A tryptophan flanked by acidic side chains marks the site studied here, on a DUF4268 domain-containing protein from Moraxella. The starting design is a helical minibinder of 92 residues.

Target sequence, possibly one domain of the protein: MKLVTLYIPKEKTESFHQWLCDKRNVNGEIKNLTNNPNDFLYIESFSNWIDELDKEDIYEIKSLVGDFSSFTIHWRNNHNLFMFLSEINEIYSFVIDNDNWQKKINTELMKLNFEEFDKWILGKSE

Starting binder sequence: MSRFERRMERLREFILRKVEKGEMSRKRATRITRYVFQSYMFENFPEGLLEYYSRRLLEAKARVLAESPGASPEELAERLVEAFREVLREAQ

Co-folded model of the target and the binder:
Amino acid sequence: MKLVTLYIPKEKTESFHQWLCDKRNVNGEIKNLTNNPNDFLYIESFSNWIDELDKEDIYEIKSLVGDFSSFTIHWRNNHNLFMFLSEINEIYSFVIDNDNWQKKINTELMKLNFEEFDKWILGKSE
Amino acid sequence: MSRFERRMERLREFILRKVEKGEMSRKRATRITRYVFQSYMFENFPEGLLEYYSRRLLEAKARVLAESPGASPEELAERLVEAFREVLREAQ
């Protein structure tokens, strides 16, 4: 399952939307950051997934980034995801929610090398 | 059995294991069920259809939740699977 949720501080959400449009030359509610439908990296924000979070999850995310907005990322190639998250790590604070209900703030996540990241993002790390 | 059917069997087994341990909520069951179907859609549908069917999945989720206020996590997941299958079937 190659779908994760990205949480961005609420006050940075408009900046992040604009950054995606400007730096990746994409528009629309679903943005393909590779422009290759066969090796996609989609990001979207129109789905309201916050109603799928328990209070404990909301508290944990808020403790890391404050009030937040959510984005959903769909990817095929794990390297493309790693490089994208490395790029936004230079500009934005964020939390990633992996496939095992574990959450990492960007500064801890991007300390992982690619092999460690690959295992963690699929819920296989301890 | 198709790859997707195998994913749905694993989903059912995972939910039941977590329910037995007291580690599954209705919200978690909803989220992981949607993950399975949305990830299938993003892997297999033409790019031009992704937004339309994503909205259809959200509408189906809202309907099932409204109709199922007392359903357990596993009952809710089963109802969501049925509703999401119907949405994706019309595209295939």

All structures and changes in binding come from computation, and none is measured. The binder's second helix runs from the target's Trp101 and the acidic Glu52, Asp54 and Asp97 toward Met1, Leu3, Tyr42 and His74, with the third helix alongside. Each step mutates the parent, the best design so far, and mutations are discarded unless described as kept.

## Step 1: R31G and R55Y

The binder's Arg31 forms a salt bridge with target Asp97, hydrogen-bonds to Thr5 and lies against Glu52, while its Arg55 rests on target Phe46. The double mutant is a much poorer predicted binder, and the model cannot place it reliably. Glycine removes a well-connected side chain and tends to destabilize helices, which could explain the loss, although R55Y may contribute.

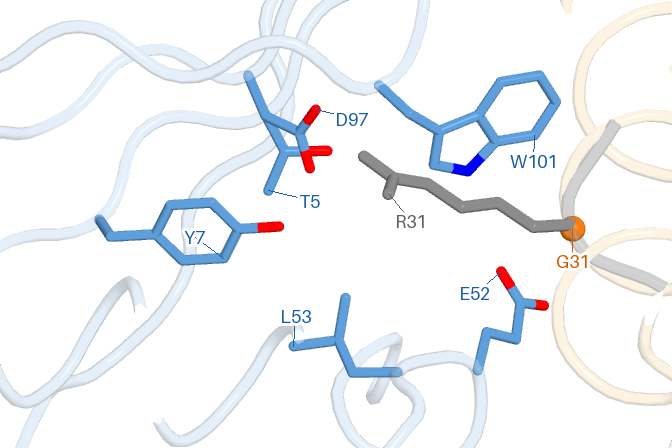
R31G, with the variant laid onto the parent's pose near target Thr5, Glu52 and Asp97; the old side chain is gray, the new one orange and the target's residues blue. Each close-up shows one of several predicted models, with close polar atoms joined by dashes; a bond that most other predictions lack is treated as absent in the text.

## Step 2: Q38W and V81I

Gln38, in the binder's second helix, touches target Leu3 and His74; Val81, in the fourth, has no lasting target contact. This variant underperforms in silico. Trp38 reaches target Phe40, Tyr42 and His74 and hydrogen-bonds to Glu44, while Ile81 stays out of the interface. The binder shifts, suggesting that the large ring fits only by displacing its helix, though neither mutation is tested alone.

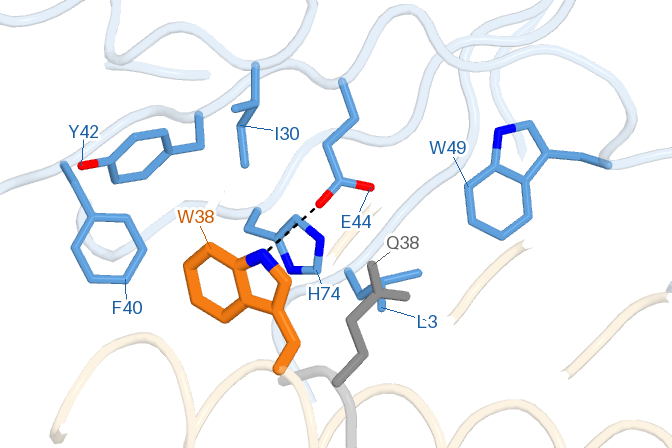
Q38W among target Leu3, Phe40, Tyr42, Glu44 and His74.

## Step 3: R7F and R28I

In the binder's first helix, Arg7 grazes target Met1; in its second, Arg28 lies against target Trp101. The result is a poorer predicted binder. Phe7 makes no persistent contact, Ile28 still meets the tryptophan, and hydrogen bonds to target Asp54, Arg76 and Tyr42 disappear elsewhere. A hydrocarbon may suit the acidic surroundings of position 28 badly, but R7F could share responsibility.

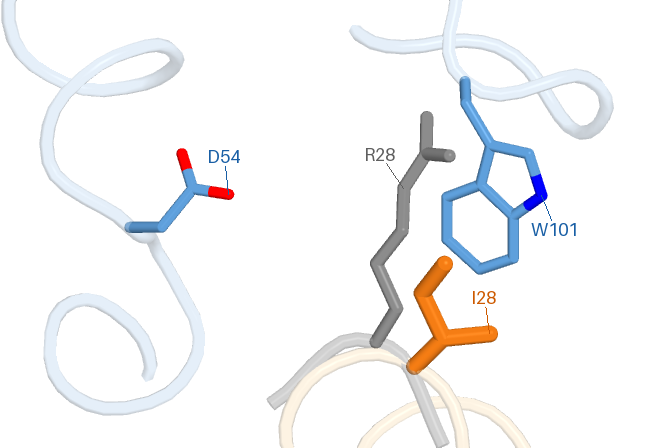
R28I beside target Asp54 and Trp101.

## Step 4: I32S and S39A

Both positions lie in the binder's second helix, where Ile32 brushes target Met1 and Trp101, and Ser39 brushes Met1, Lys2 and Leu3. The pair outperforms the parent in silico, and both mutations are kept. Ala39 settles against target Met1, while Ser32 only skims Trp101. The binder's Lys18 gains a hydrogen bond to target Asn100, and its Arg31 one to the Asn98 backbone. Alanine favors helices and suits a nonpolar neighbor, and less bulk at 32 may let the helix sit closer, but the effects cannot be separated.

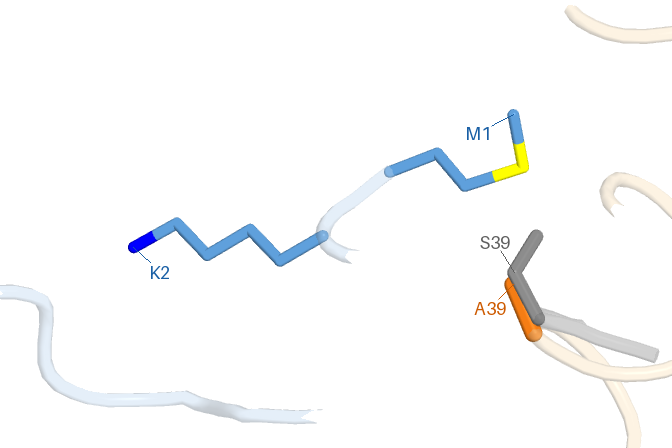
S39A beside target Met1 and Lys2.

## Step 5: R28F

In the new parent, the binder's Arg28 forms salt bridges with target Asp54 and Asp57 and lies against Trp101, near the like-charged Lys103. Phenylalanine here gives a poorer predicted binder. The ring keeps the tryptophan contact, and the binder's Lys27 takes over the aspartates while leaving target Glu52. A wholly nonpolar group beside carboxylates probably hinders their hydration without offering anything in return.

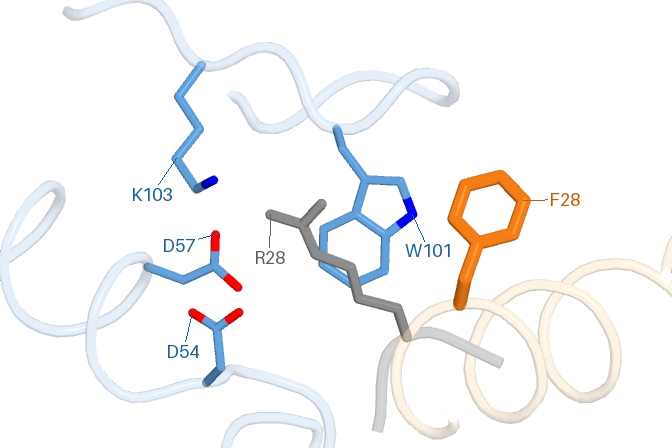
R28F with target Asp54, Asp57, Trp101 and Lys103.

## Step 6: R31D

The binder's Arg31 now touches target Glu52 and Trp101, pairs with Asp97 and hydrogen-bonds to the Asn98 backbone. With aspartate, the design underperforms by a wide margin in silico. No dependable binding arrangement emerges. The likely cause is repulsion, since a short, negative side chain now faces the target's Glu52 and Asp97.

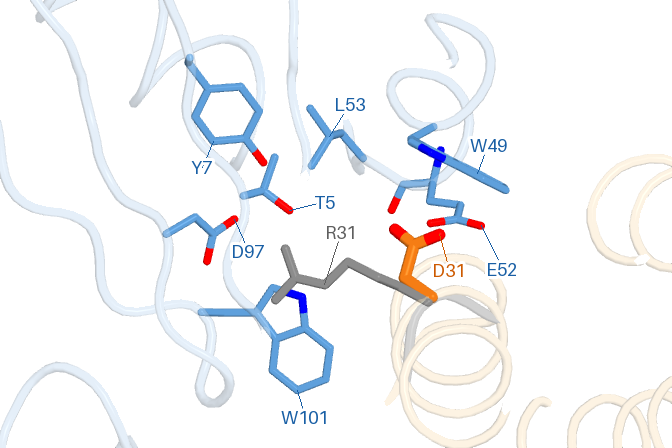
R31D, with the variant laid onto the parent's pose near target Glu52, Asp97 and Trp101.

## Step 7: S25N

Ser25, in the loop before the binder's second helix, hydrogen-bonds to target Asp54. Predicted binding is essentially unchanged by the mutation. Asn25 makes the same bond, so either small polar donor appears to serve.

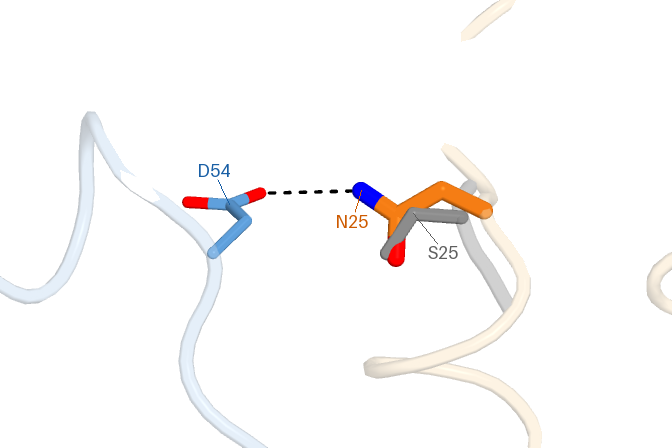
S25N next to target Asp54.

## Step 8: L50S

Leu50, in the binder's third helix, rests against target Tyr42. The serine variant performs about as well as the parent in silico. Ser50 leaves the tyrosine and only grazes target Ile30, while the binder's Glu43 gains contacts with target Phe40 and His74. The leucine contact seems either minor or readily compensated.

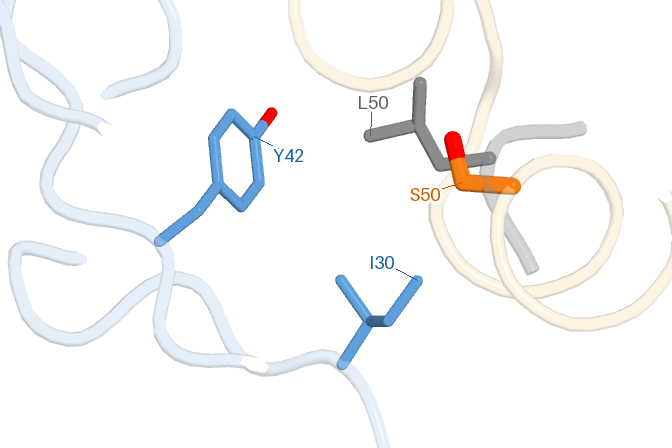
L50S near target Ile30 and Tyr42.

## Step 9: R28Q and A39G

The binder's Arg28 spans target Asp54, Asp57 and Trp101, and its Ala39 sits against target Met1. Changing both leaves a comparable predicted binder. Gln28 retains the tryptophan contact without the salt bridges, and Gly39 only brushes target Met1, Leu3 and His74. Neither the charge nor the methyl group looks indispensable, although new salt bridges elsewhere, to target Asp99 and Arg76, may offset their loss.

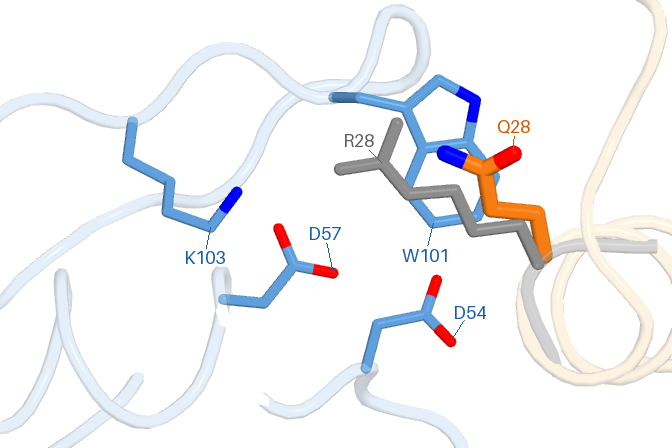
R28Q with target Asp54, Asp57, Trp101 and Lys103.

## Step 10: E51R

Glu51, in the binder's third helix, touches target Phe46 and lies close to the similarly charged Glu29. Reversing the charge makes little difference in silico. Arg51 does form a salt bridge with target Glu29, but an ion pair at the interface's edge may barely repay the cost of shedding water.

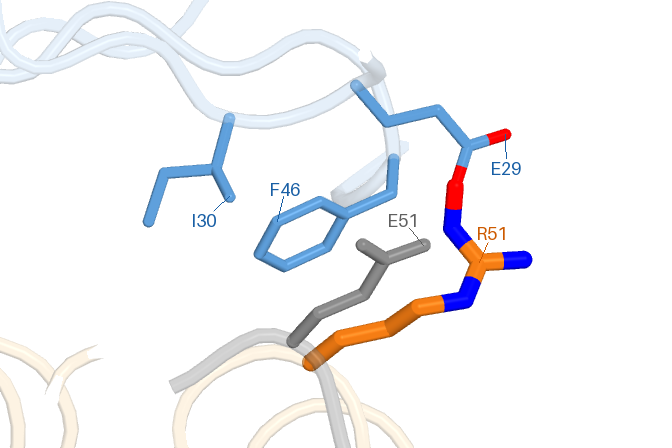
E51R near target Glu29, Ile30 and Phe46.

## Step 11: R31H and F42H

The binder's Arg31 engages target Glu52, Asp97, Asn98 and Trp101, while its Phe42 nestles against target Ile30, Tyr42 and His74. The histidine pair is a poorer predicted binder. His31 hydrogen-bonds to target Glu52 and touches Trp49 and Trp101, but loses Asp97 and Asn98. His42 gives up target Ile30. Shorter reach at 31 or weaker hydrophobic contact at 42 could each be responsible.

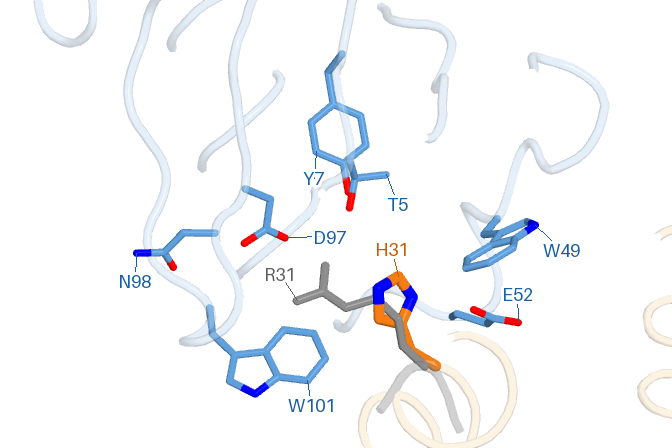
R31H among target Trp49, Glu52, Asp97, Asn98 and Trp101.

## Step 12: F14Y

Phe14, in the binder's first helix, leans on target Trp101. Tyrosine neither outperforms nor underperforms it appreciably in silico. Tyr14 exchanges the tryptophan contact for a hydrogen bond to target Asn100, apparently an even trade.

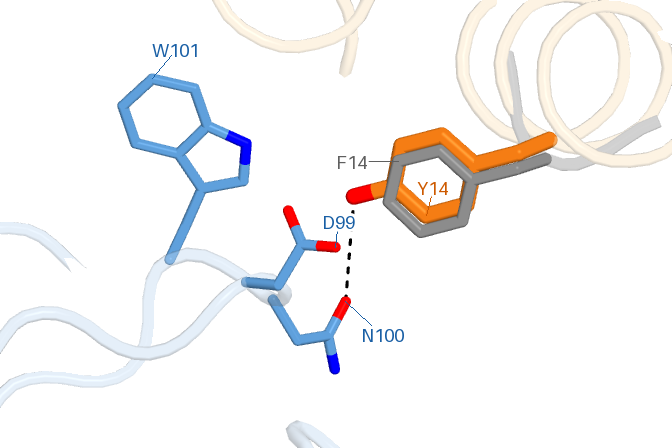
F14Y near target Asp99, Asn100 and Trp101.

## Step 13: R31Q

Glutamine replaces the binder's Arg31, which pairs with target Asp97 and contacts Glu52, Asn98 and Trp101. As a predicted binder, the variant is on a par with the parent. Gln31 stays against target Glu52 and hydrogen-bonds to Trp101. Positive charge thus seems optional, provided the side chain is long, flexible and polar, a combination that glycine, aspartate and histidine all lack.

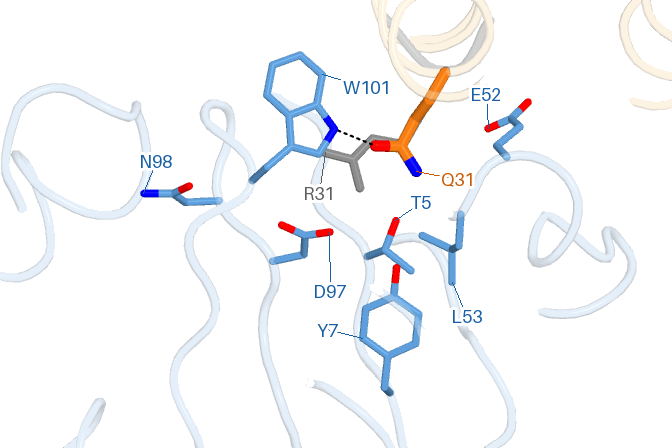
R31Q among target Glu52, Asp97, Asn98 and Trp101.

## Step 14: R28N and E51R

The binder's Arg28 bridges target Asp54 and Asp57 beside Trp101, and its Glu51 sits by target Glu29 and Phe46. Together the mutations underperform in silico. Asn28 touches and hydrogen-bonds to the tryptophan but misses both aspartates, and Arg51 again pairs with target Glu29. The binder's Ser25 also loses its bond to target Asp54. Because E51R alone has little effect, suspicion falls on the short asparagine or on the combination.

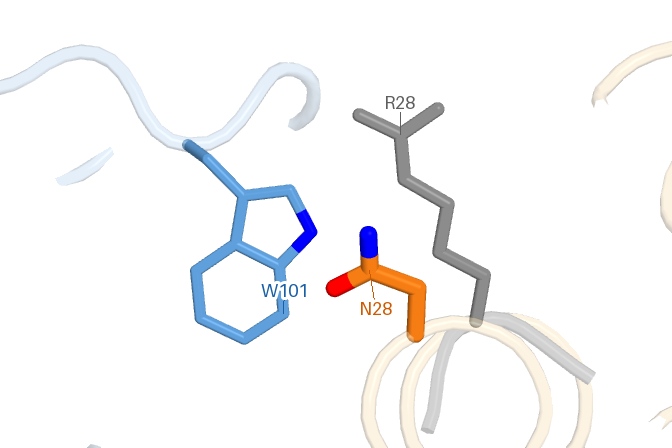
R28N beside target Trp101, with the parent laid onto the new pose.

## Step 15: R28Q

This time glutamine alone replaces the binder's Arg28, the partner of target Asp54, Asp57 and Trp101. The design holds level in silico. Gln28 keeps only the tryptophan contact, and the binder's Lys18 pairs with target Asp99. As in step 9, a neutral polar group of sufficient length seems acceptable beside the aspartates.

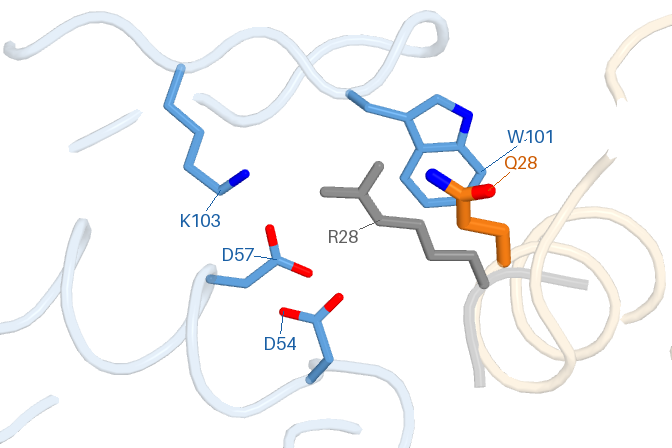
R28Q near target Asp54, Asp57, Trp101 and Lys103.

## Step 16: R28H

Histidine is next to replace the binder's Arg28, with its salt bridges to target Asp54 and Asp57 and its contact with Trp101. The outcome is a similar predicted binder. His28 hydrogen-bonds to both aspartates and still lies against the tryptophan. The contrast with phenylalanine suggests that a ring is tolerated here when it is polar.

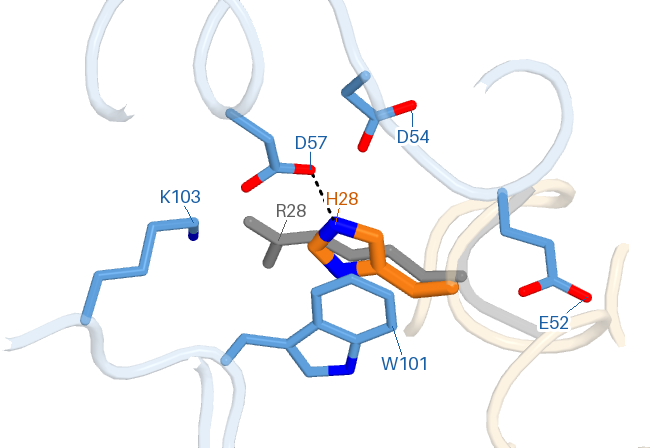
R28H with target Glu52, Asp54, Asp57, Trp101 and Lys103.

## Step 17: Q38S

In this parent, the binder's Gln38 rests against target His74. Serine yields a better predicted binder, and the mutation is kept. Ser38 only grazes target Leu3 and His74. Further away, the binder's Lys27 gains contact with target Asp51 and moves its backbone hydrogen bond from Leu53 to Ile50, while its Lys18 switches from target Asn100 to Asp99. The serine's own contacts do not explain the gain; reduced crowding may let the helix seat better.

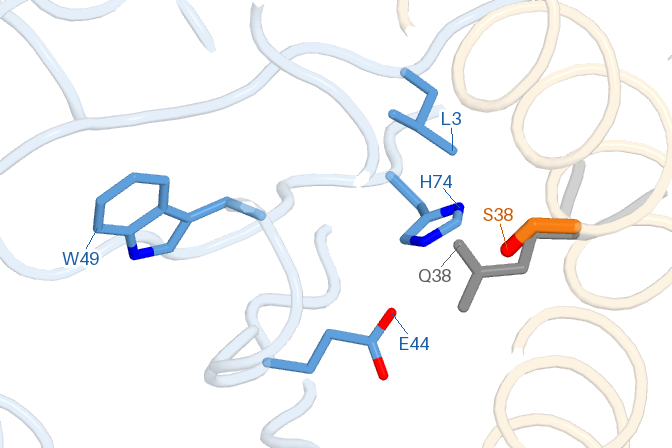
Q38S among target Leu3, Glu44, Trp49 and His74.

## Step 18: S38H and L58N

The binder's Ser38 lightly contacts target Leu3 and His74, and Leu58, in its third helix, lies against target Phe46. This variant underperforms the new parent in silico. His38 presses against target Leu3, Ser47, Trp49 and His74, whereas Asn58 leaves Phe46 and merely skims Glu52. The binder shifts, as it does with tryptophan at 38. Crowding is again plausible, but so is the loss of the leucine's hydrophobic contact.

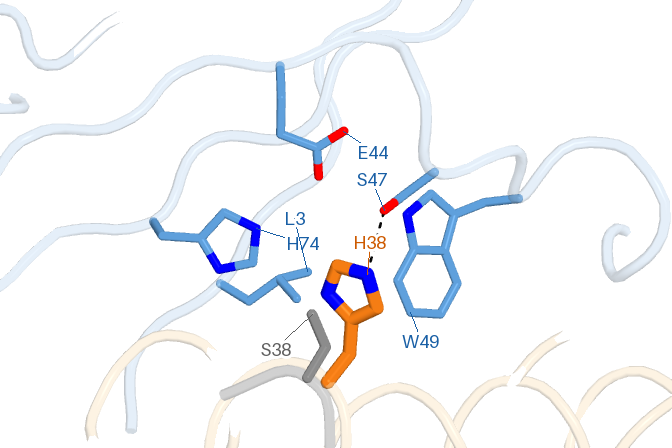
S38H among target Leu3, Ser47, Trp49 and His74.

## Step 19: R28L

The binder's Arg28 still pairs with target Asp54 and Asp57 and touches Trp101. Leucine in its place makes a poorer predicted binder. Leu28 loses the tryptophan and only brushes Asp54, and the binder's Arg31 loses its bond to the target's Asn98 backbone. Like phenylalanine and isoleucine, leucine probably offers too little polarity for this acidic patch.

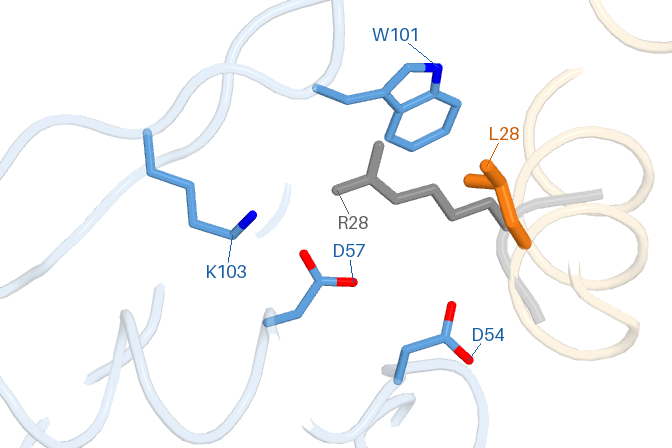
R28L near target Asp54, Asp57, Trp101 and Lys103.

## The final design and the target's preferences

The best design is that of step 17, carrying I32S, Q38S and S39A. It is a much better predicted binder than the starting design, and its interface is modelled with confidence.

Final binder sequence: MSRFERRMERLREFILRKVEKGEMSRKRATRSTRYVFSAYMFENFPEGLLEYYSRRLLEAKARVLAESPGASPEELAERLVEAFREVLREAQ

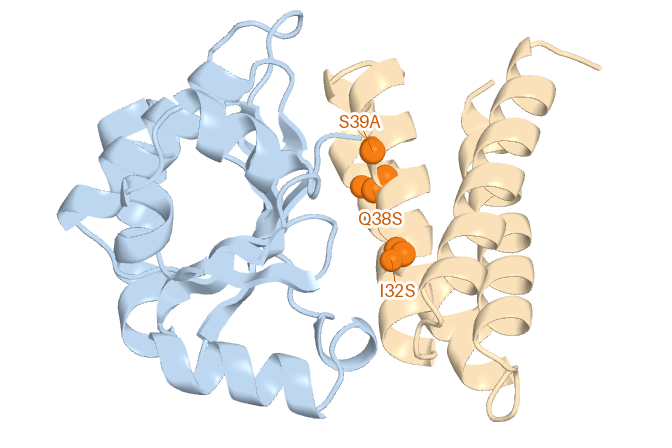
The final complex, with the target pale blue, the binder pale orange and the side chains that differ from the start as orange spheres.

The predictions favor a second helix that brings long polar side chains to the acidic surface around target Trp101. At binder position 31, facing target Glu52 and Asp97, arginine or glutamine serves. At 28, beside target Asp54 and Asp57, arginine, glutamine or histidine does. The binder's Lys27, Arg34 and Lys61 also meet the target around Asp51 and Glu52, though none is mutated here.

Along the same helix, the predictions favor small residues: serine at 38, opposite target Leu3 and His74, and serine at 32 combined with alanine at 39, the latter against target Met1. The binder's Phe42, against target Ile30, Tyr42 and His74, and its Leu58, against target Phe46, seem worth retaining, although each is changed only alongside another mutation. Binder positions 14, 25, 50 and 51 tolerate the single substitutions tried.

The clearest things to avoid are aspartate at 31 and nonpolar side chains at 28. Glycine or histidine at 31, asparagine at 28 and rings at 38 also look unfavorable, on the weaker evidence of double mutants.